# Minibinder variants against an ABC-three component system protein

The target was a bacterial ABC-three component systems C-terminal domain-containing protein, or possibly a single domain of it.

Target sequence: MIKKFKQFIFGKNNKSAGRDLIDVEKTYNFDPHPIRFYEEDIKETILCFSEEVEELGNVIEETDDFYRPHIEEKNEINNLSKRCFKFIQENSLNYFHKIDDFLYDRRNEEYLRKYLNTANELNNKIICNRTEFEYFEQIFDALYTYVVEENDHNLKFEKDLIWIFLHYMYYKCDIGEKYDKTT

The site spanned helices and adjoining loops, with leucine and aromatic side chains set among charged ones. The binder was a 70-residue minibinder with four helices.

Starting sequence: SAAEELLDLLEQKRDARDPDEAERLDQEFRRRFSEFMDAASPAERDRFLRLYDEKQPSRARFYRAYFARR

Predicted starting complex, target first:
């Protein structure tokens, strides 16, 4: 069960050589104008992630741990490089409010439940396998590759939404470590 | 400040009742955000992130809504 997910993540190269070209162009260029978030695109992205983890999933437990470190501290705890965080700021952050507005709308509570269950299951897998990755962006790359390969070119939304949603879950502390474990 | 003006745009978008106006405000936010990120110092970017975090709904609201339905 967990072995399939772990095998997929570790079966890929820890380095993403092809990502250097994308990072340079996005860092230098203006905002990627063409990504439009319609409500249906958000729904389809959540459904895609939910479907990929539901076989592995448990019902999430109620929690009263709502702590969120400031993002700079979170980046240090999770070893997210400054280069990757700059990329998130320039290419994903300006879409986060659209995801917030969708999830905070009470009409979308079914999708909020799917989102939260999915993020919890992903985070459980990340925590259990964290030592296999040096940088958190390697986990982003592994999850992105897994979602793309499992959907085999049949995505009902633009692939960039996968990055934006992974970055969103991380930024909102729905995935990743919240506490420094050295104490 | 530029950071406060950006966040005011998000509030105007969220308060807009006309979907076309909300879309125009979203487009303006994204354009001005790109200009801000191009020009901003590290300190200005950090100030934006702190204000952005302060103005976002609490993640506790997400979790309470979910668990209230169990």
């Amino acid at each position: 069960m967990i072995k399939k997910f772990k095998q997929f993540i570790f079966g890929k190269n820890n380095k993403s050589a092809g990502r250097d070209l994308i990072d340079v162009e996005k860092t230098y260029n203006f905002d990627p104008h063409p990504i439009r978030f319609y409500e249906e695109d958000i729904k389809e992205t959540i459904l895609c992630f939910s479907e990929e983890v539901e076989e592995l999933g448990n019902v999430i437990e109620e929690t009263d741990d709502f702590y969120r470190p400031h993002i700079e501290e979170k980046n240090e705890i999770n070893n997210l490089s400054k280069r990757c965080f700059k990329f998130i700021q320039e290419n994903s952050l300006n879409y986060f409010h659209k995801i917030d507005d969708f999830l905070y709308d009470r009409r979308n509570e079914e999708y909020l439940r799917k989102y939260l269950n999915t993020a919890n299951e992903l985070n459980n897998k990340i925590i259990c396998n964290r030592t296999e990755f040096e940088y958190f962006e390697q986990i982003f790359d592994a999850l992105y590759t897994y979602v793309v390969e499992e959907n085999d070119h049949n995505l009902k939304f633009e692939k960039d939404l996968i990055w934006i949603f992974l970055h969103y879950m991380y930024y909102k502390c729905d995935i990743g470590e919240k506490y420094d474990k050295t104490t | 400040s530029a950071a406060e003006e950006l966040l005011d745009l998000l509030e105007q978008k969220r308060d807009a009742r006309d979907p076309d106006e909300a879309e125009r405000l979203d487009q303006e936010f994204r354009r001005r955000f790109s200009e801000f990120m191009d020009a901003a110092s590290p300190a200005e970017r950090d100030r934006f992130l702190r204000l952005y975090d302060e103005k976002q709904p609490s993640r506790a609201r997400f979790y309470r809504a979910y668990f209230a339905r169990r």

All structures and effects described here came from computational prediction and evaluation of the interface, not from measurement. Each variant was made from, and compared with, the working design, meaning the best one so far.

## 1. F62Y

Phe62, in binder helix 4, rested against the target's Tyr104 and Leu112. Mutation to tyrosine gave a large predicted loss of affinity, and the binder could not be placed reliably. The added hydroxyl may have been costly to bury among nonpolar neighbours.

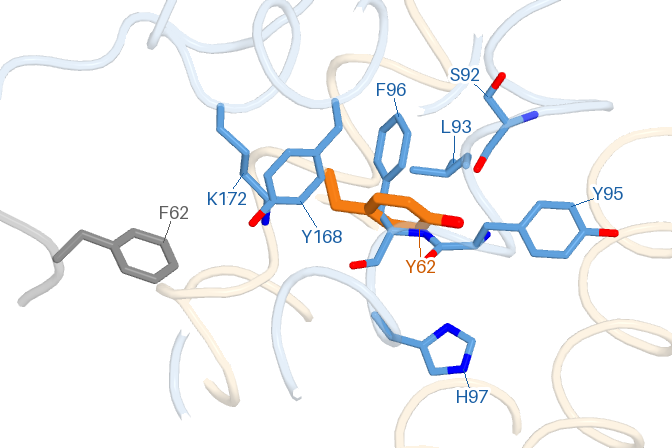
F62Y overlaid on the earlier pose near target Phe96, Tyr168 and Lys172, with the old side chain gray, the new one orange and target residues blue. The close-ups each come from a single predicted structure, whose polar contacts are dashed; the text counts only contacts that most of the models share.

## 2. D53S

Asp53, in binder helix 3, touched target Tyr171 and hydrogen-bonded to it. Serine here was expected to reduce affinity sharply. No dependable complex emerged, perhaps because serine was too short to keep that bond.

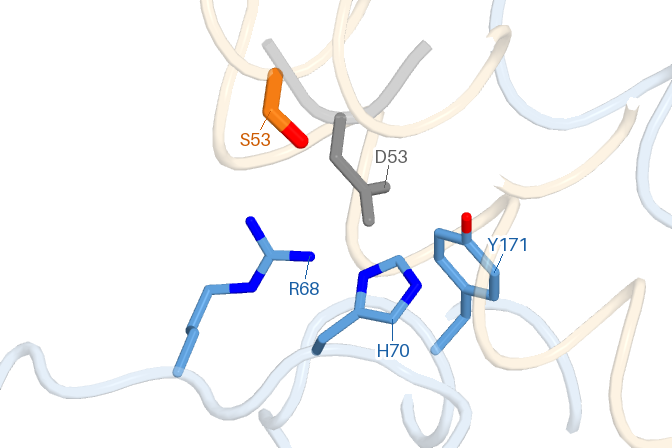
D53S overlaid on the earlier pose, with target Arg68, His70 and Tyr171.

## 3. Q27W

Gln27, in binder helix 2, had no consistent partner on the target. Tryptophan brought a large predicted loss and left the binding mode uncertain. The contacts did not explain why.

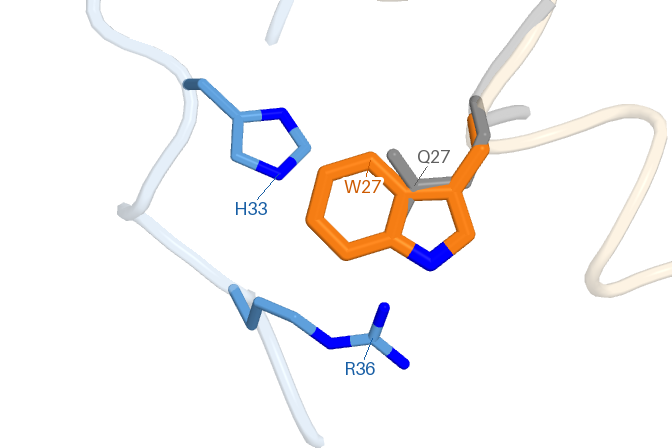
Q27W overlaid on the earlier pose, with target His33 and Arg36.

## 4. L10K

Leu10, in binder helix 1, lay against target His97. With lysine, predicted affinity fell steeply, and the binder had no clear placement. A charged group was probably a poor substitute for nonpolar packing against the histidine ring.

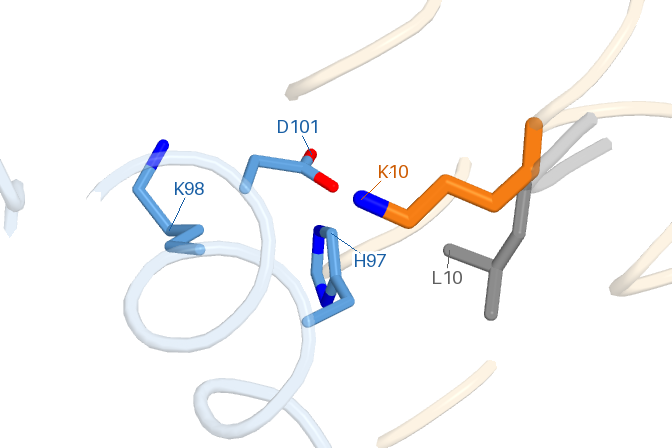
L10K overlaid on the earlier pose, with target His97, Lys98 and Asp101.

## 5. F62I

Isoleucine replaced binder Phe62, the helix 4 contact for target Tyr104 and Leu112. The mutation was expected to enhance affinity, and this variant became the working design. Ile62 kept both partners and also reached target Leu116, while binder Arg69 met target Glu109. A branched, nonpolar side chain seemed to fit this leucine-lined patch better than either aromatic ring.

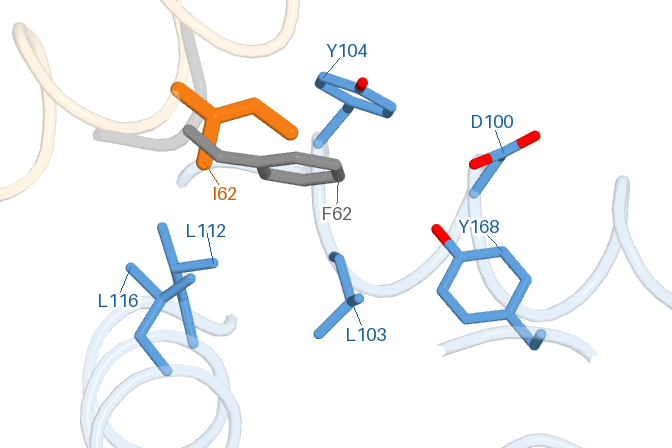
F62I among target Tyr104, Leu112 and Leu116.

## 6. E23K

Glu23, in binder helix 2, made no lasting contact with the target. Reversing its charge produced a large predicted loss, with no trustworthy model of the complex. No direct contact accounted for this, though the binder's own charge balance may have mattered.

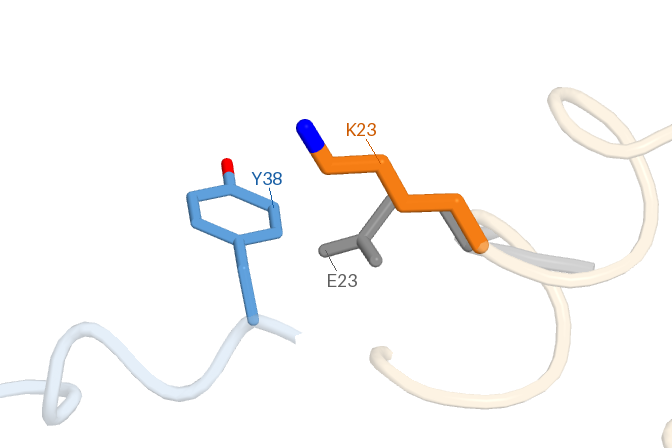
E23K overlaid on the earlier pose, with target Tyr38.

## 7. D53L

Binder Asp53, the hydrogen-bonding partner of target Tyr171, became leucine. This was expected to reduce affinity greatly, and the docking was uncertain. Leucine resembles aspartate in shape but lacks its polar atoms, suggesting that filling the space was not enough.

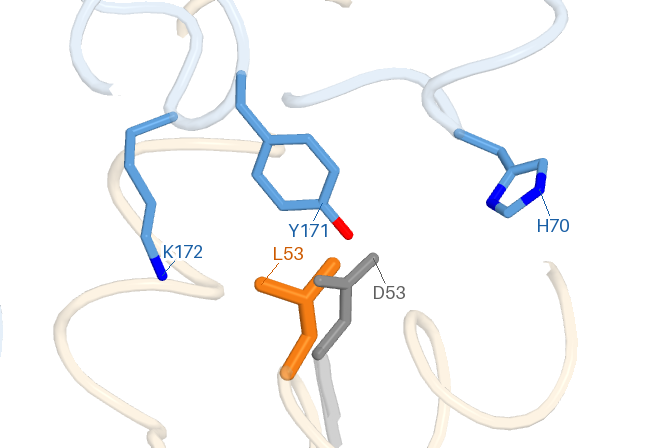
D53L overlaid on the earlier pose, with target His70, Tyr171 and Lys172.

## 8. F33T

Phe33, in binder helix 2, covered target Leu93 and Asn94. A large predicted loss followed its mutation to threonine. The model gave no reliable arrangement, and the small, polar side chain probably could not cover the helix surface as the ring had.

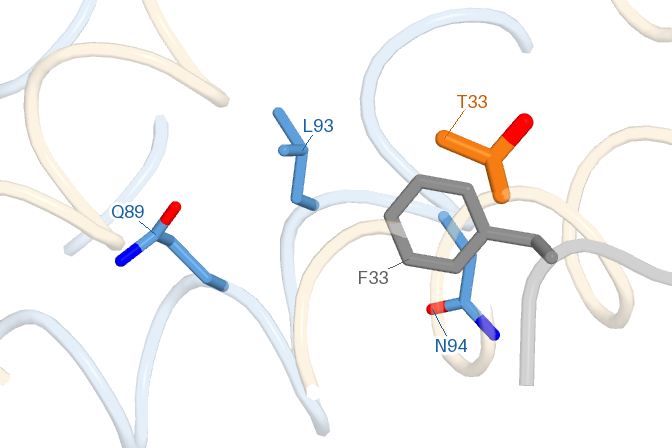
F33T overlaid on the earlier pose, with target Gln89, Leu93 and Asn94.

## 9. P57Y

Pro57, in the loop between binder helices 3 and 4, met target Tyr104 through packing and a backbone hydrogen bond. Tyrosine lowered predicted affinity severely and left the complex poorly defined. Proline's rigidity may have held the loop in shape for those contacts.

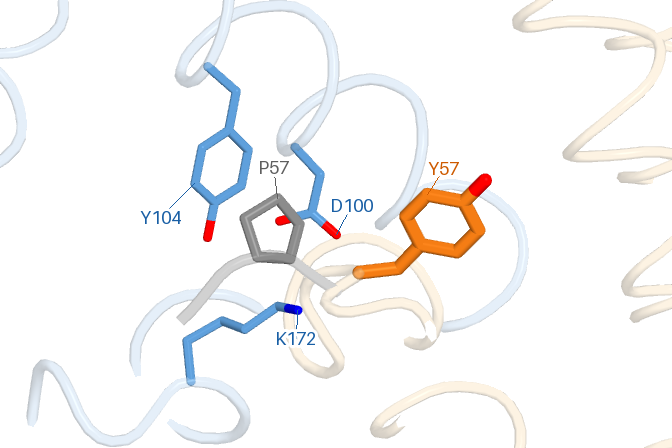
P57Y overlaid on the earlier pose, with target Asp100, Tyr104 and Lys172.

## 10. R59P

Arg59, early in binder helix 4, formed a salt bridge with target Asp174 and hydrogen bonds with Tyr104 and Tyr168. It also pressed against the target's Lys172 and Arg68, close to the latter's positive charge. Proline gave a predicted gain and joined F62I in the working design.

The binder shifted, and Pro59 nestled among target Leu103, Tyr115, Tyr168 and Lys172. Binder Tyr52 gained a hydrogen bond to target Lys172 and binder Arg14 reached target Tyr104, while helix 4 lost contacts with target Phe66. Compact nonpolar packing, less repulsion and proline's suitability for a helix start plausibly outweighed the lost polar bonds.

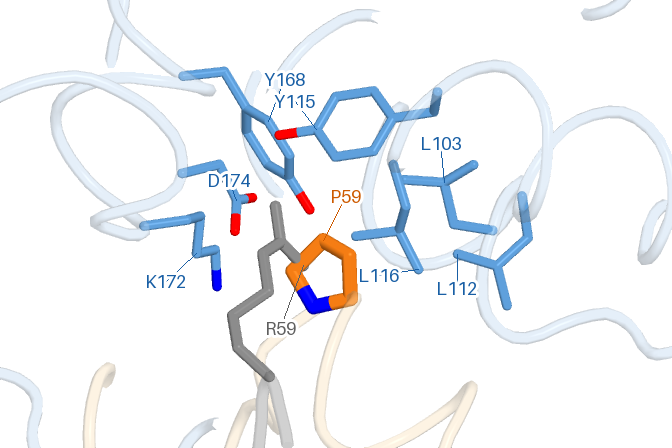
R59P with the old binder overlaid on the new pose, among target Leu103, Tyr115, Tyr168 and Lys172.

## 11. Q56V

The binder's loop residue Gln56 only grazed target Asp100, Tyr104 and Lys172. Valine left predicted affinity essentially unchanged and was not kept. It sat more firmly against Asp100 and Tyr104, and binder Phe67 reached target Leu112, but the extra packing apparently added little.

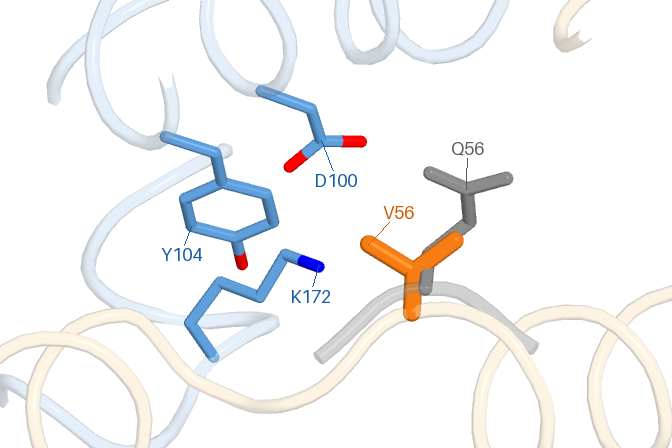
Q56V beside target Asp100, Tyr104 and Lys172.

## 12. R14Y

Arg14, in binder helix 1, formed a salt bridge with target Asp101 and leaned on Tyr104. Tyrosine was expected to reduce affinity substantially. It still touched Tyr104, but the bridge was gone and the binder moved. Despite new contacts elsewhere, binder Leu10 and Lys13 lost their links to target His97 and Asp101, respectively. The arginine's charge likely helped anchor helix 1.

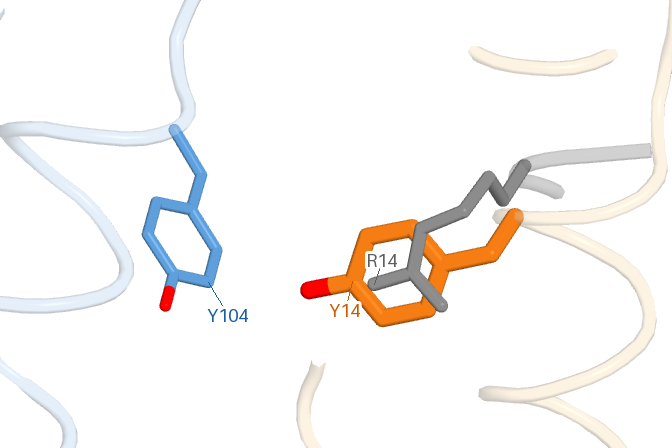
R14Y with the old binder overlaid on the new pose, beside target Tyr104.

## 13. D53W

Tryptophan took the place of binder Asp53, which was hydrogen-bonded to target Tyr171. The result was a large predicted loss. Trp53 spread over target Arg68, Pro69, Ile71, Tyr171, Lys172 and Cys173, with backbone-mediated hydrogen bonds to the first two. However, the bond to Tyr171 disappeared, as did those from binder Asp46 to target His70 and binder Tyr52 to target Lys172. Together with serine and leucine, this suggested that aspartate's polar interactions mattered more than contact area.

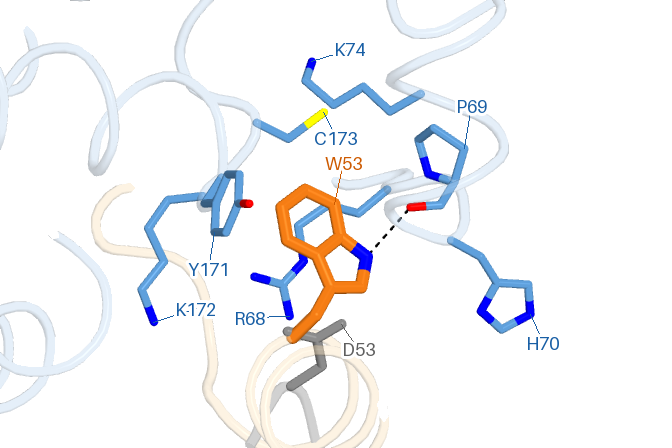
D53W among target Arg68, Pro69, His70, Tyr171 and Lys172.

## 14. P59V

Binder Pro59 sat among target Leu103, Tyr115, Tyr168 and Lys172. Predicted affinity dropped heavily with valine, and no convincing complex was obtained. Since valine is also small and uncharged, proline's advantage probably depended on its ring shape or backbone constraint.

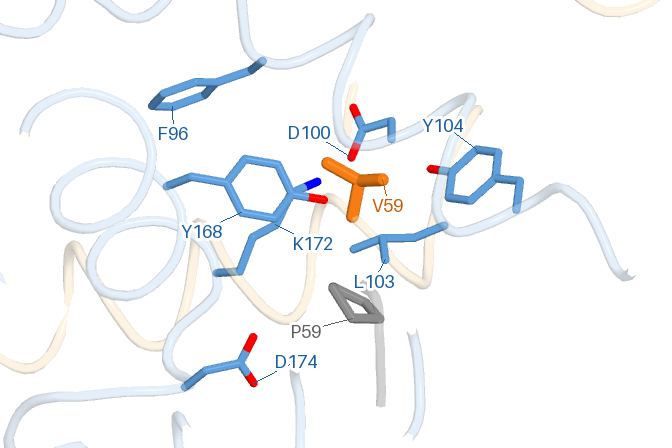
P59V overlaid on the earlier pose, with target Leu103, Tyr104, Tyr168 and Lys172.

## 15. F29V

Phe29, in binder helix 2, contacted target His97. Valine made no appreciable difference to predicted affinity, so the working design kept phenylalanine. Val29 still touched His97, whose hydrogen bond passed from binder Asp26 to Lys13. An aromatic ring appeared dispensable here.

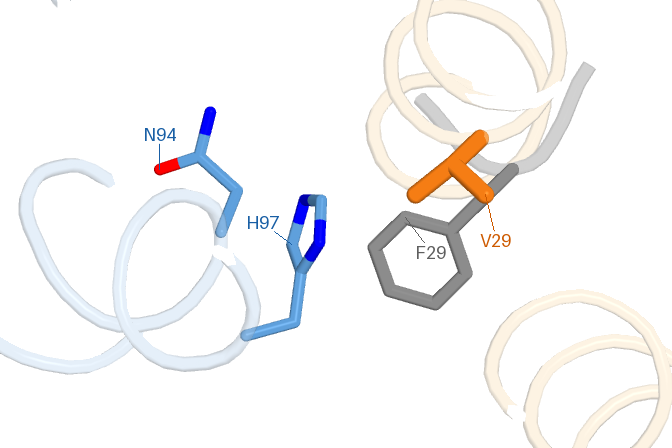
F29V beside target Asn94 and His97.

## 16. R30S

Arg30, in binder helix 2, held its positive charge close to target Lys98. Serine was expected to enhance affinity and was carried into the working design. Ser30 only brushed target Asn94 and His97, so the benefit likely came from relieving repulsion. Binder Lys13 also lost its close approach to Lys98 and replaced binder Asp26 in bonding to His97. Binder Phe48 and Tyr52 gained packing against target Leu93 and Phe96, respectively.

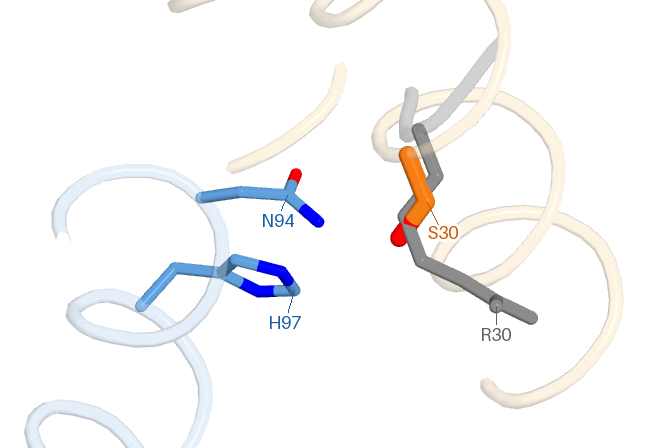
R30S beside target Asn94 and His97.

## 17. K13M

Lys13, in binder helix 1, made a hydrogen bond to target His97 and a salt bridge with Asp101. Methionine was predicted to be roughly neutral and was not adopted. It lay against His97, while binder Asp26 regained its bond to that histidine and binder Arg14 added packing against Asp101. These changes may have offset the loss of lysine's bonds and of polar contacts with target Thr63 and Asp65.

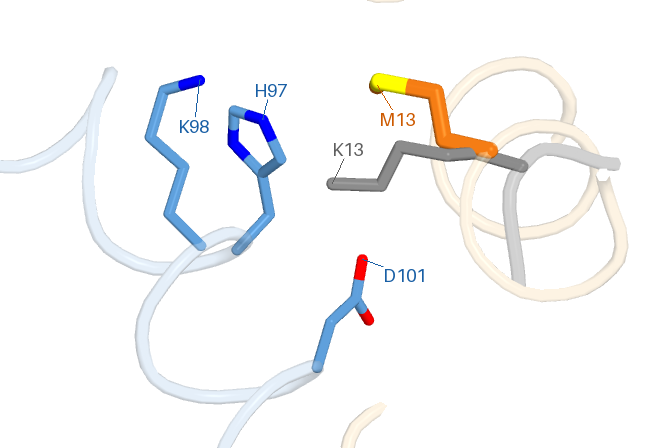
K13M beside target His97, Lys98 and Asp101.

## 18. R14I

Binder Arg14, paired with target Asp101 and resting on Tyr104, became isoleucine. The predicted loss was large. Ile14 had no stable target contact, and binder Ser58 lost its hold on target Asp65 and Arg68. As with tyrosine, the likely problem was the absence of a long, positive side chain able to serve both Asp101 and Tyr104.

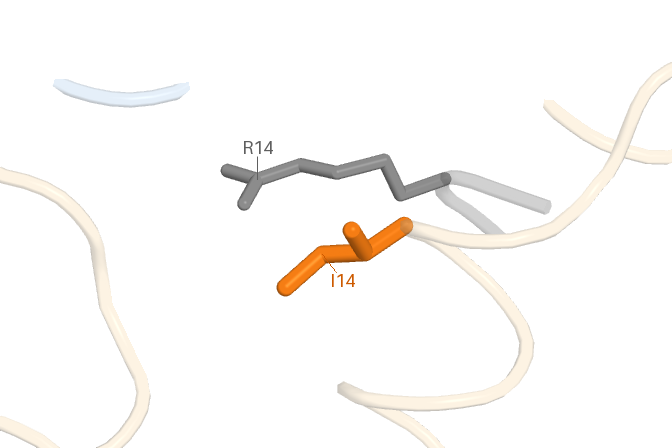
R14I with the old binder overlaid on the new pose and no target residue near enough to draw.

## The resulting design

The best design combined F62I+R59P+R30S. It had a confidently modelled interface and a large predicted gain in affinity over the start.

Final sequence: SAAEELLDLLEQKRDARDPDEAERLDQEFSRRFSEFMDAASPAERDRFLRLYDEKQPSPARIYRAYFARR

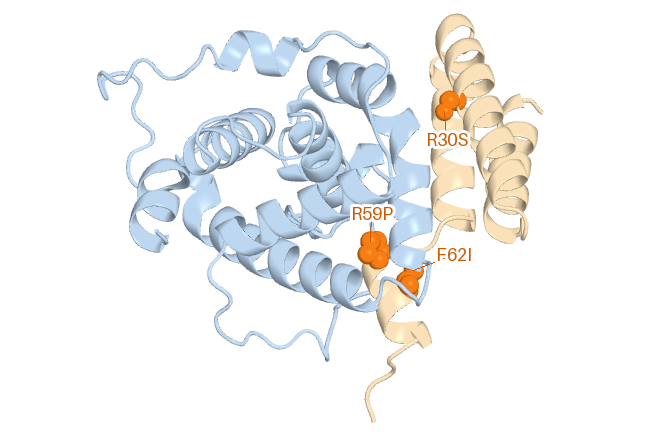
The final complex, with the target pale blue, the binder pale orange and the side chains changed by F62I+R59P+R30S as orange spheres.

## What this target wants from a binder

The predictions favored compact nonpolar residues on binder helix 4: proline at 59, against target Leu103, Tyr115 and Tyr168, and isoleucine at 62, against target Tyr104 and Leu112. They also favored keeping binder Leu10 on target His97, binder Phe33 on target Leu93, and binder Pro57 on target Tyr104. The main polar anchors appeared to be the binder's Arg14, paired with target Asp101, and its Asp53, bonded in the final model to target His70 and Tyr171. At binder position 30, near target Lys98, small neutral serine was preferred to arginine. Positions 13, 29 and 56 each tolerated the one substitution tried.

The predictions argued against trading the polar anchors for bulk, adding a hydroxyl to the ring at 62, putting lysine at 10 or threonine at 33, or replacing the prolines at 57 and 59. They also disfavored E23K and Q27W, so binder positions without a target contact could not be assumed free to change.